# Editing a minibinder against L-rhamnose mutarotase

The target was L-rhamnose mutarotase from Propionibacteriaceae, an enzyme that interconverts the alpha and beta forms of the sugar rhamnose. The binding site lay across its helices and neighbouring loops, a surface with both charged and nonpolar side chains.

Target sequence, which may be one domain of the protein: MPRYCLRGQVRPDQVAEYRRVHTEVWPEMLAALRDAGWHDYSLYVGDDGVLVGFVSTDAGDDLDAIQRRVQGPVNDRWQRSVAALFASEGAPDQAWQVLPEVFHLD

Starting design, a helical minibinder of 91 residues: SAEEKIRELLRELWKLINKVAGKNDEALDALIDINIIFYEILDLHMSGAPREKFEKAFEEAREIIEAHKKYPILDDAKEIYDRMYDTVFNN

Here is the predicted structure of the unmutated complex.
């Protein structure tokens, strides 16, 4: 199953708020991610605001496909509701940097 | 501090957002727009912006509240708005 590493940046002064809002992600946002094919999706944020995500897809899918499928009113509202916490302008999920894998151990 | 109070009010607004998420899309959209404005107010405070910029931001938020006052949750948002205004202009 393909797996991707995503890098973003939370504003350092907003890290506590970022952590807090992710303790109560909307059930409909969770459903939208699941229905779009986001598997084993984990987000990690450091005290300096460095944000790292890992996500897997089904065989035959890729990151572009699951990013397209999650688009819609629920995701639009979620991204707008948290956009101020991020260093980048615009929707946070449009600002991911995809990092290439350089090592893997089974 | 004024910053701490602003952040407390942002957390209270987030609780209102969570109460209507998945239940009332129009109220949710209004609360999200207000939330965006309140983060702008935090940024204006942290940068020492002139009063005119705060007044413009508060007017925008007030207009959203007024346009959606048929939803009871916006009465709670108005209370948070009033406390935000007091925090910015009376501290």
């Amino acid at each position: 199953m393909p797996r991707y590493c995503l890098r973003g940046q939370v504003r350092p002064d907003q890290v506590a708020e970022y952590r807090r809002v992710h303790t109560e992600v909307w059930p409909e946002m969770l459903a939208a991610l699941r229905d779009a094919g986001w598997h084993d999706y984990s987000l990690y944020v450091g005290d300096d605001g460095v944000l790292v995500g890992f996500v897997s897809t089904d065989a035959g899918d890729d990151l572009d496909a699951i990013q397209r499928r999650v688009q819609g009113p629920v995701n639009d509202r979620w991204q707008r509701s948290v956009a101020a916490l991020f260093a980048s302008e615009g929707a946070p999920d449009q600002a991911w940097q995809v990092l290439p894998e350089v090592f893997h151990l089974d | 501090s004024a910053e701490e109070k602003i952040r407390e009010l942002l957390r209270e607004l987030w609780k209102l957002i969570n109460k209507v998420a998945g239940k009332n899309d129009e109220a949710l959209d209004a609360l999200i727009d207000i939330n965006i404005i309140f983060y702008e107010i935090l940024d204006l405070h942290m940068s020492g912006a002139p009063r005119e910029k705060f007044e413009k931001a508060f007017e925008e938020a007030r207009e959203i509240i007024e346009a959606h006052k048929k939803y009871p949750i916006l009465d709670d948002a108005k209370e948070i708005y009033d406390r935000m205004y007091d925090t910015v202009f009376n501290n």

Every structure and outcome described here came from a model's prediction, and none from an experiment.

Two stretches of the target formed the site. One ran from Arg11 to Glu28 and included Gln14, Val21, Glu24 and Trp26. The other was helical and carried Arg77, Arg80, Ser81, Ala84 and Leu85. The binder faced them with its first two helices and the connecting loop.

Each step applied one or more edits to the reference, meaning the best design up to that point, and compared the variant with it. Edits always refer to the binder, and the starting design served as the first reference.

## The middle of the second helix

Step 1, I32L, was predicted to weaken binding greatly. The binder's Ile32 had rested against target Arg77, Arg80 and Ser81, whereas the leucine variant could not be placed on the target with confidence, so its contacts were unknown. The two side chains have the same size, but isoleucine branches closer to the backbone. The result suggested that shape mattered here as well as hydrophobicity, and Ile32 stayed.

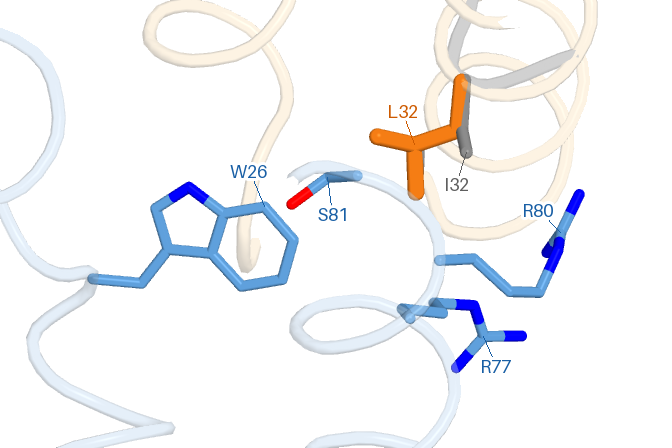
I32L is shown with the variant laid onto the earlier design's pose, the old side chain in gray, the new one in orange, and target Trp26, Arg77, Arg80 and Ser81 in blue. Throughout, dashed lines are the polar contacts of just the one model drawn; the discussion ignores those that don't recur across predictions.

Step 2, N35Q, was predicted to strengthen binding. Asn35, about a turn further along the binder's second helix, had formed a hydrogen bond to the backbone of target Ser81. Glutamine carries the same amide on a chain one carbon longer, and it only grazed that serine. These contacts did not explain the gain, but they showed that a modelled hydrogen bond need not be worth preserving. The variant with Gln35 became the reference.

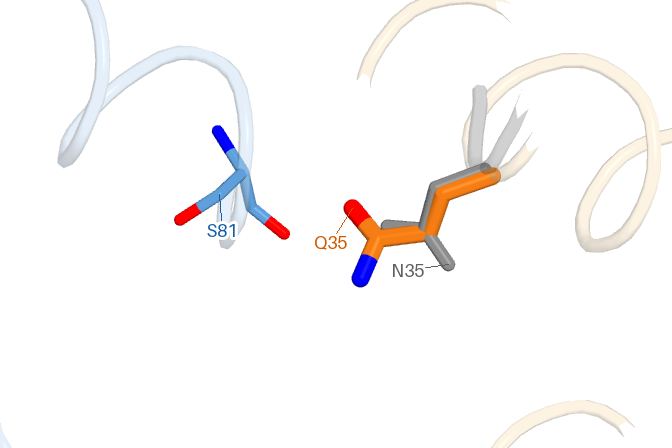
N35Q is shown beside target Ser81.

Step 3 combined N18K, L28I and D29W, for a large predicted loss. On the binder's first helix, Asn18 had formed hydrogen bonds with target Glu24 and Trp26, while lysine merely lay against them. On the second helix, Leu28 had touched both target Trp26 and Arg77, but isoleucine hardly reached the arginine. The binder's Asp29 gave up salt bridges to target Arg77 and Arg80 for a tryptophan lying across those residues and Asp76.

New contacts elsewhere, including a hydrogen bond from binder Tyr39 to target Glu17, did not make up the difference. Trading polar pairings for bulk may have been costly, although no single edit could be blamed. None was kept.

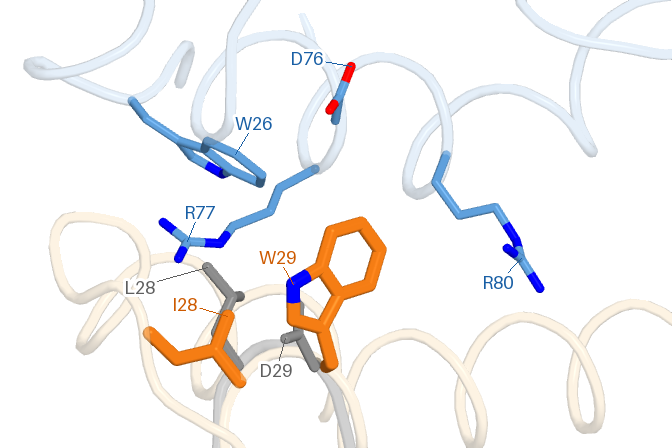
D29W and L28I are shown with target Trp26, Asp76, Arg77 and Arg80.

## The second helix and the scaffold around it

Step 4, E40K, was predicted to be harmless but no help. Although position 40 belonged to the binder's second helix, neither glutamate nor lysine made a lasting contact with the target. That probably explained why reversing the charge mattered so little, and the reference kept Glu40.

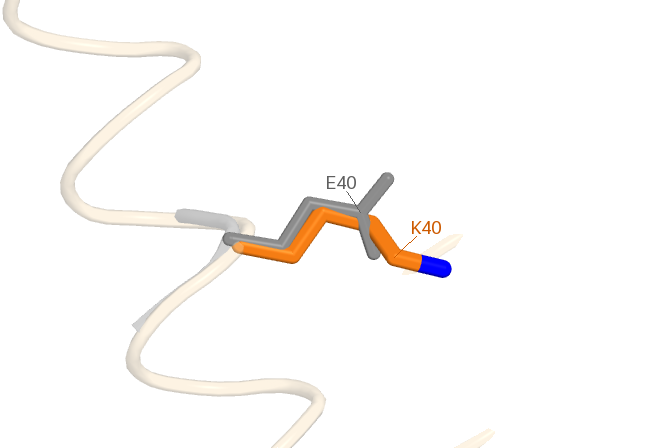
E40K is shown, with no target residue near enough to draw.

Step 5, K53E, left predicted binding about the same. This charge reversal ran in the opposite direction and sat on the binder's third helix, where neither side chain engaged the target steadily. It was not carried forward.

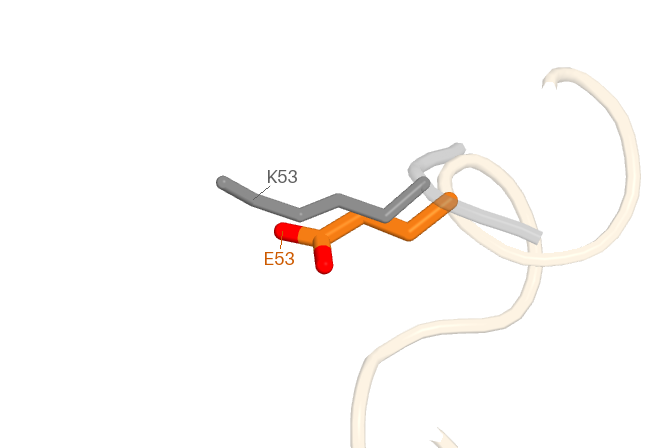
K53E is shown without target residues, as none lay close by.

Step 6 brought together L28I, D33V and Q35N, and was expected to reduce affinity sharply. This time the binder's Ile28 kept contact with target Trp26 and lost Arg77. Replacing binder Asp33 with valine removed a salt bridge to target Arg80 and left only a glancing contact. The return to Asn35 restored the hydrogen bond to the backbone of target Ser81, but undid the edit favored in step 2.

Valine and isoleucine also tend to suit helices less well than leucine does. With several plausible costs arriving together, their shares could not be separated, and the reference stood.

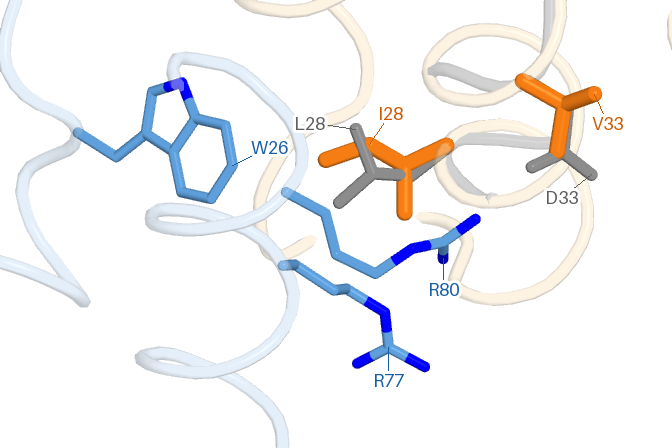
L28I and D33V are shown with target Trp26, Arg77 and Arg80.

Step 7, R62K, was predicted to be neutral. It exchanged one positive side chain for another on the binder's third helix, and neither had a regular partner on the target. Arg62 was retained.

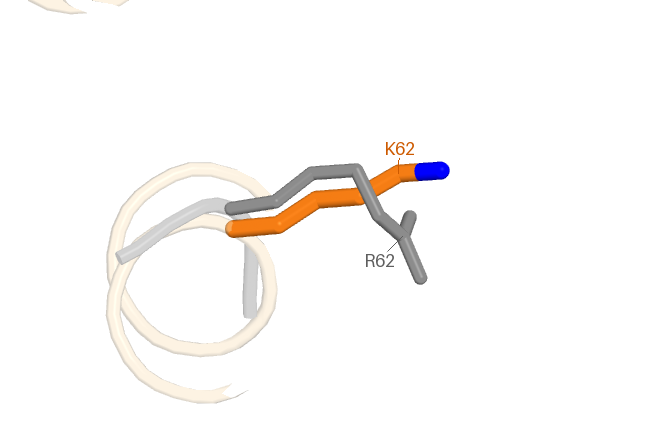
R62K is shown, with the target too distant to appear.

Step 8, Y81H, made no appreciable difference to expected affinity. The binder's Tyr81 lay on its fourth helix and held no stable contact with the target, and the same was true of the smaller histidine ring. The tyrosine remained.

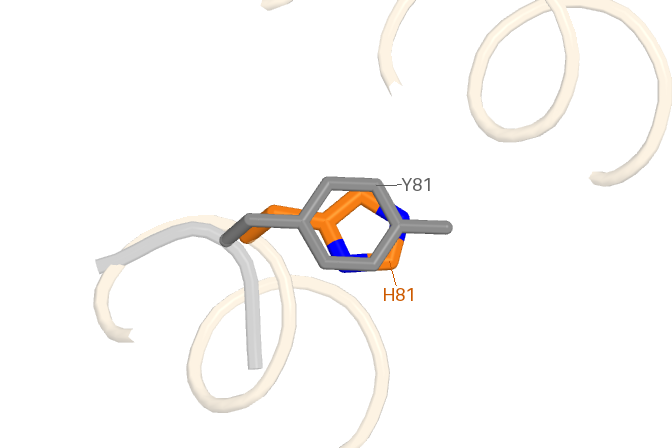
Y81H is shown, with no target residue in range.

## Along the target helix from Arg77 to Leu85

Step 9, L28D, was predicted to be very harmful. The binder's Leu28 had spanned target Trp26 and Arg77, whereas aspartate touched only Arg77 and formed no salt bridge with it. A nearby positive charge was therefore not enough to make an acid suitable. Leucine probably served by covering both the indole ring and the arginine's hydrocarbon stem, which also fitted the incomplete contacts of isoleucine in steps 3 and 6. Leu28 stayed.

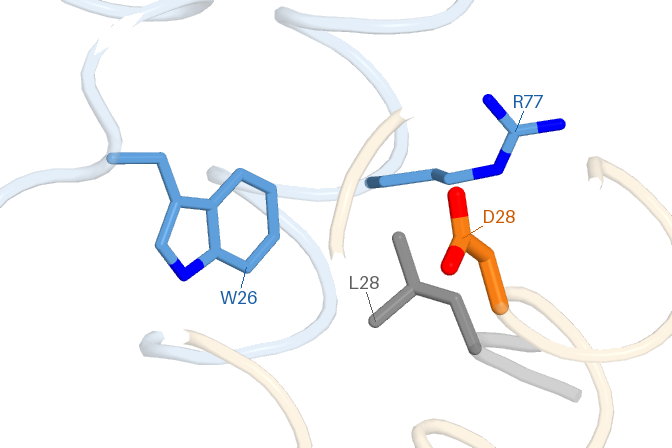
L28D is shown next to target Trp26 and Arg77.

Step 10 made I32L, D33L and Y39H, and the variant was predicted to bind far more weakly. The binder's Leu32 touched target Arg77 and Ser81 but missed Arg80, which isoleucine had reached. Leu33 lost the aspartate's salt bridge to the same arginine and found no replacement. The binder's Tyr39 had lain against target Ala84 and Leu85, while histidine kept Ala84 and formed a hydrogen bond to target Gln14, which lost its bond to binder Arg7.

I32L had already been very costly alone, so this result could not establish the effect of the other two edits. All three were dropped.

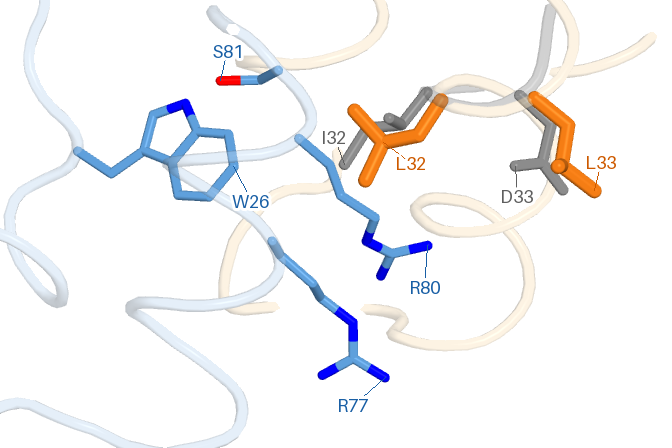
I32L and D33L are shown among target Trp26, Arg77, Arg80 and Ser81.

Step 11, Y39N, gave a predicted loss. Like histidine, asparagine at binder position 39 stayed against target Ala84, let go of Leu85 and formed a hydrogen bond with Gln14, while the bond from binder Arg7 to that glutamine disappeared. Further hydrogen bonds appeared from binder Trp14 to target Glu24 and from binder Gln35 to the backbone of target Ser81. These apparently did not repay the lost contacts, and Tyr39 was kept.

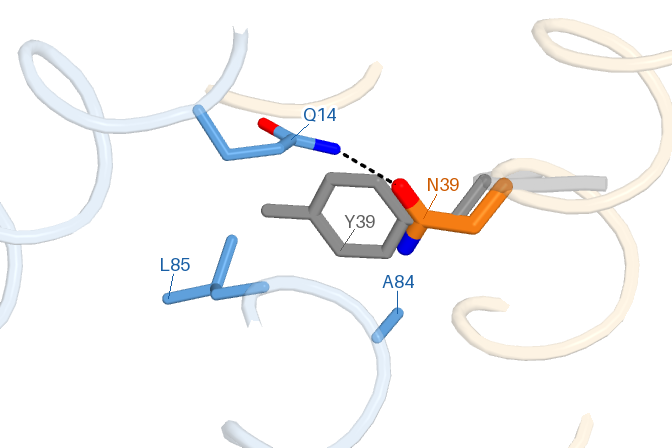
Y39N is shown with target Gln14, Ala84 and Leu85.

## The surface around target Val21, Ser81 and Ala84

Step 12 combined W14R, K69R and L74Y, and was expected to enhance affinity. On the binder's first helix, Trp14 had nestled against target Val21, Trp78 and Ser81. Arginine gave up Trp78 but kept the other two contacts, and added hydrogen bonds to both the side chain and the backbone of Ser81. Its hydrocarbon stem and hydrogen-bonding tip seemed well matched to this partly polar patch.

Binder positions 69, in a loop, and 74, on the fourth helix, had no steady target contact before or after. W14R was thus the likeliest source of the gain, though it was not tested alone. All three edits entered the new reference.

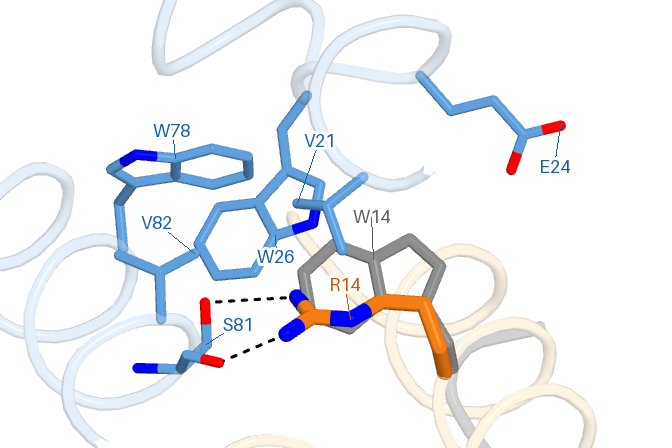
W14R is shown with target Val21, Glu24, Trp26, Trp78, Ser81 and Val82.

Step 13, Y39L, was predicted to weaken binding. Leucine preserved the hydrophobic character of binder position 39, yet it reached only target Ala84, where tyrosine had also reached Leu85. The bond from binder Arg7 to target Gln14 vanished again, and binder Asp43 came near the like charge of target Asp13. Histidine, asparagine and leucine had all missed Leu85, suggesting that the length of tyrosine was useful. The reference was unchanged.

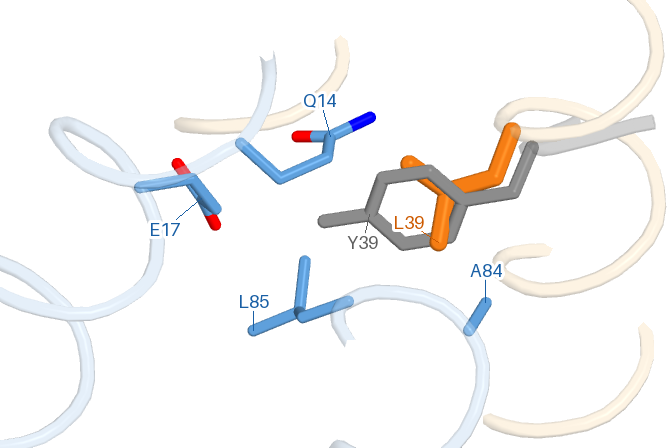
Y39L is shown near target Gln14, Glu17, Ala84 and Leu85.

Step 14, R14Y, produced a large predicted loss. The binder's Tyr14 still touched target Val21 and formed a hydrogen bond to the backbone of Glu24, but the arginine's contacts with Ser81 were gone. Binder Gln35 picked up contacts with that serine without rescuing the variant. This single edit supported the value of Arg14, plausibly through its link between target Val21 and Ser81, and the arginine stayed.

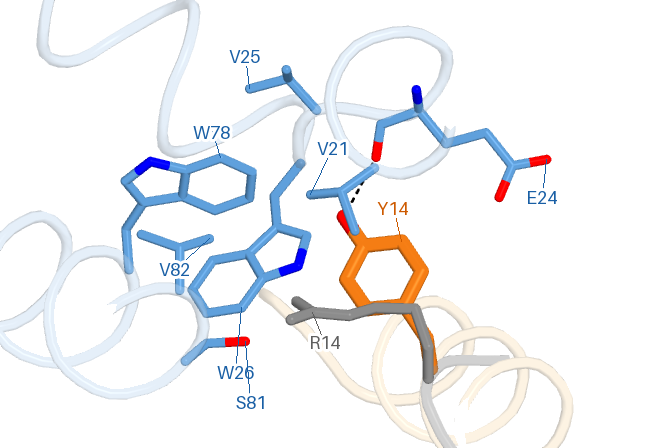
R14Y is shown with nearby target residues, including Val21, Glu24, Trp26, Trp78 and Ser81.

## The target's arginines and Trp26

Step 15 introduced R14Q, D29E and D43Q, which together were expected to reduce affinity greatly. The binder's Gln14 kept target Val21 but lost Ser81. Binder Glu29 retained the negative charge of aspartate, yet formed a salt bridge only with target Arg77 and no longer with Arg80. Binder Gln43 just brushed target Arg11, with which Asp43 had formed a salt bridge. Polar contacts had been lost at three places at once, so the cost of each remained unknown. The edits were discarded.

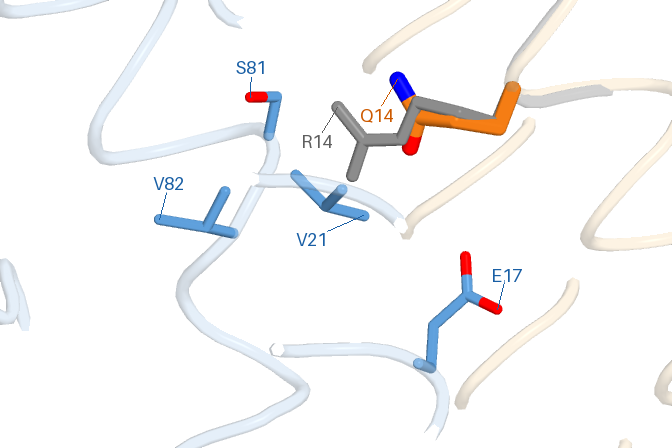
R14Q is shown with target Glu17, Val21, Ser81 and Val82.

Step 16, D29W, was predicted to be strongly harmful. It isolated one of the edits from step 3, now on the newer reference. Tryptophan lay against target Arg77 and Arg80, the same residues that had formed salt bridges with binder Asp29. Aromatic rings can interact well with arginine, but this pair appeared to prefer a compact negative charge shared between them. Asp29 was retained.

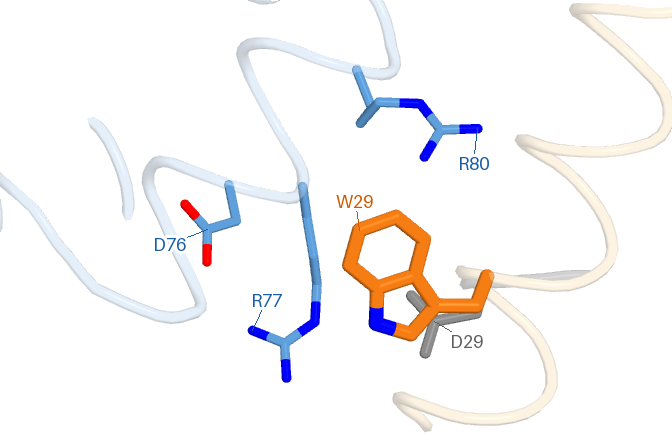
D29W is shown beside target Asp76, Arg77 and Arg80.

Step 17, A21R, gave a variant predicted to bind much more weakly. Ala21, in the loop after the binder's first helix, had sat against target Trp26. Arginine kept that contact and added a salt bridge to target Glu28, which looked attractive locally. However, binder Ile17 lost contact with Trp26, and binder Arg14 lost part of its hold on target Ser81 while pairing with target Glu17. The larger side chain may have disturbed the surrounding fit, and Ala21 stayed.

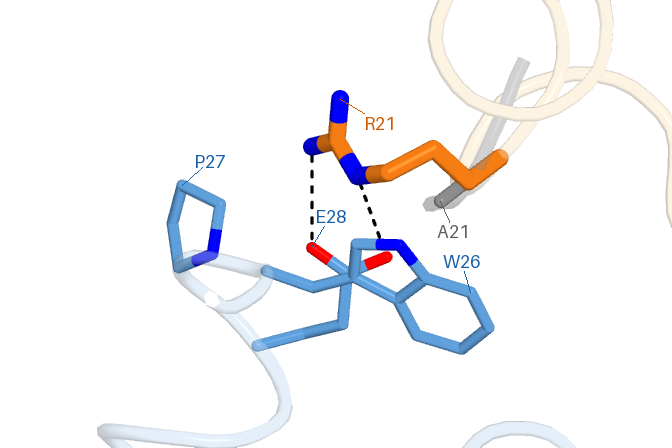
A21R is shown with target Trp26, Pro27 and Glu28.

Step 18 combined R11N, R14Q and I32Y, for a large predicted loss. In the reference, binder Arg11 lay against the like-charged target Arg20, binder Arg14 linked target Val21 and Ser81, and binder Ile32 sat against the target helix. The variant had no reliable modelled placement, so new contacts could not be read. Earlier steps made positions 14 and 32 reasonable suspects, and any benefit from removing the repulsion at position 11 remained unknown. None of the edits was adopted.

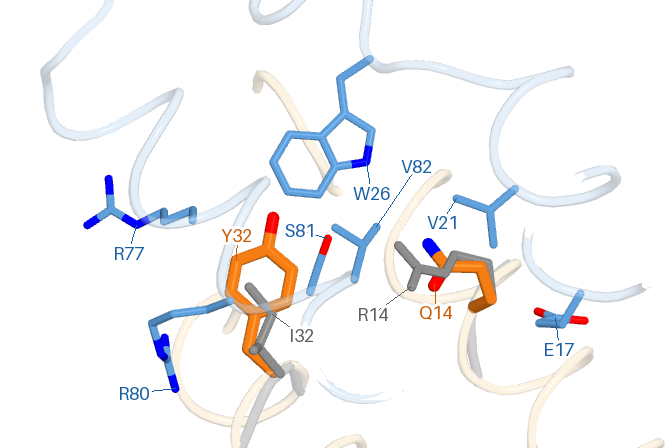
I32Y and R14Q are shown with the variant laid onto the earlier design's pose, among target residues including Val21, Trp26, Arg77, Arg80 and Ser81.

Step 19, D25N, was predicted to be harmless, with no clear gain. Asp25, at the start of the binder's second helix, had both leaned on target Arg77 and formed a salt bridge with it. Asparagine, similar in shape but neutral, kept only the packing. The charge may have been dispensable because binder Asp29 also paired with Arg77. The reference kept Asp25.

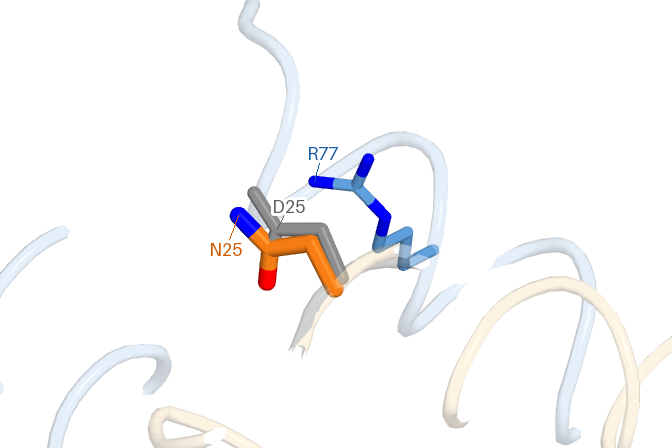
D25N is shown next to target Arg77.

## The whole interface

The best design was the reference from step 12, carrying W14R, N35Q, K69R and L74Y. It was predicted to bind far more tightly than the starting design, and its interface was modelled with confidence.

Final sequence: SAEEKIRELLRELRKLINKVAGKNDEALDALIDIQIIFYEILDLHMSGAPREKFEKAFEEAREIIEAHRKYPIYDDAKEIYDRMYDTVFNN

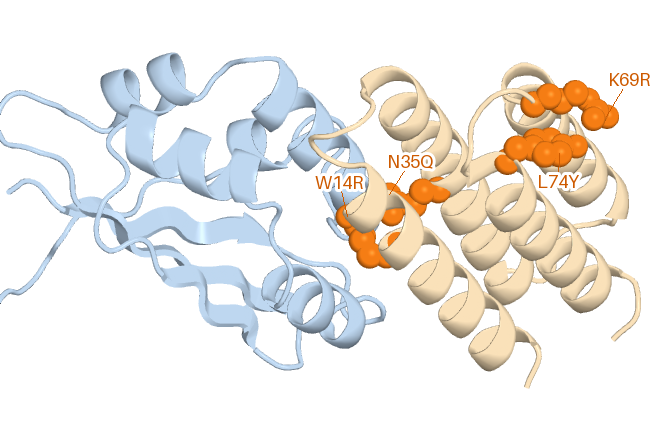
The whole final complex is shown with the target in pale blue, the binder in pale orange, and the side chains that differ from the start as orange spheres.

The predictions favored a binder with closely fitted hydrophobic side chains along its second helix: Leu28 spanning target Trp26 and Arg77, Ile32 against target Arg77, Arg80 and Ser81, and Tyr39 reaching both target Ala84 and Leu85. They also favored a short acid at binder position 29, paired with both arginines, and arginine at position 14, linking target Val21 and Ser81. Small Ala21 was preferred to arginine in the binder's loop, and Gln35 to asparagine, the latter for no reason evident in the contacts.

Binder Asn18, Asp33 and Asp43 supplied further polar contacts, respectively to target Glu24 and Trp26, to Arg80, and to Arg11. They were changed only alongside other edits, so the case for each was less certain. The charge at binder position 25 appeared optional, and single edits away from the interface made little difference.

The changes to avoid, according to the predictions, were altering the branching at binder position 32, placing an acid at 28, shortening the side chain at 39, and replacing Arg14 or Asp29 with an aromatic ring. A new hydrogen bond or salt bridge was no assurance of a predicted gain, especially when existing contacts with target Trp26, Ser81 or Leu85 were lost along the way.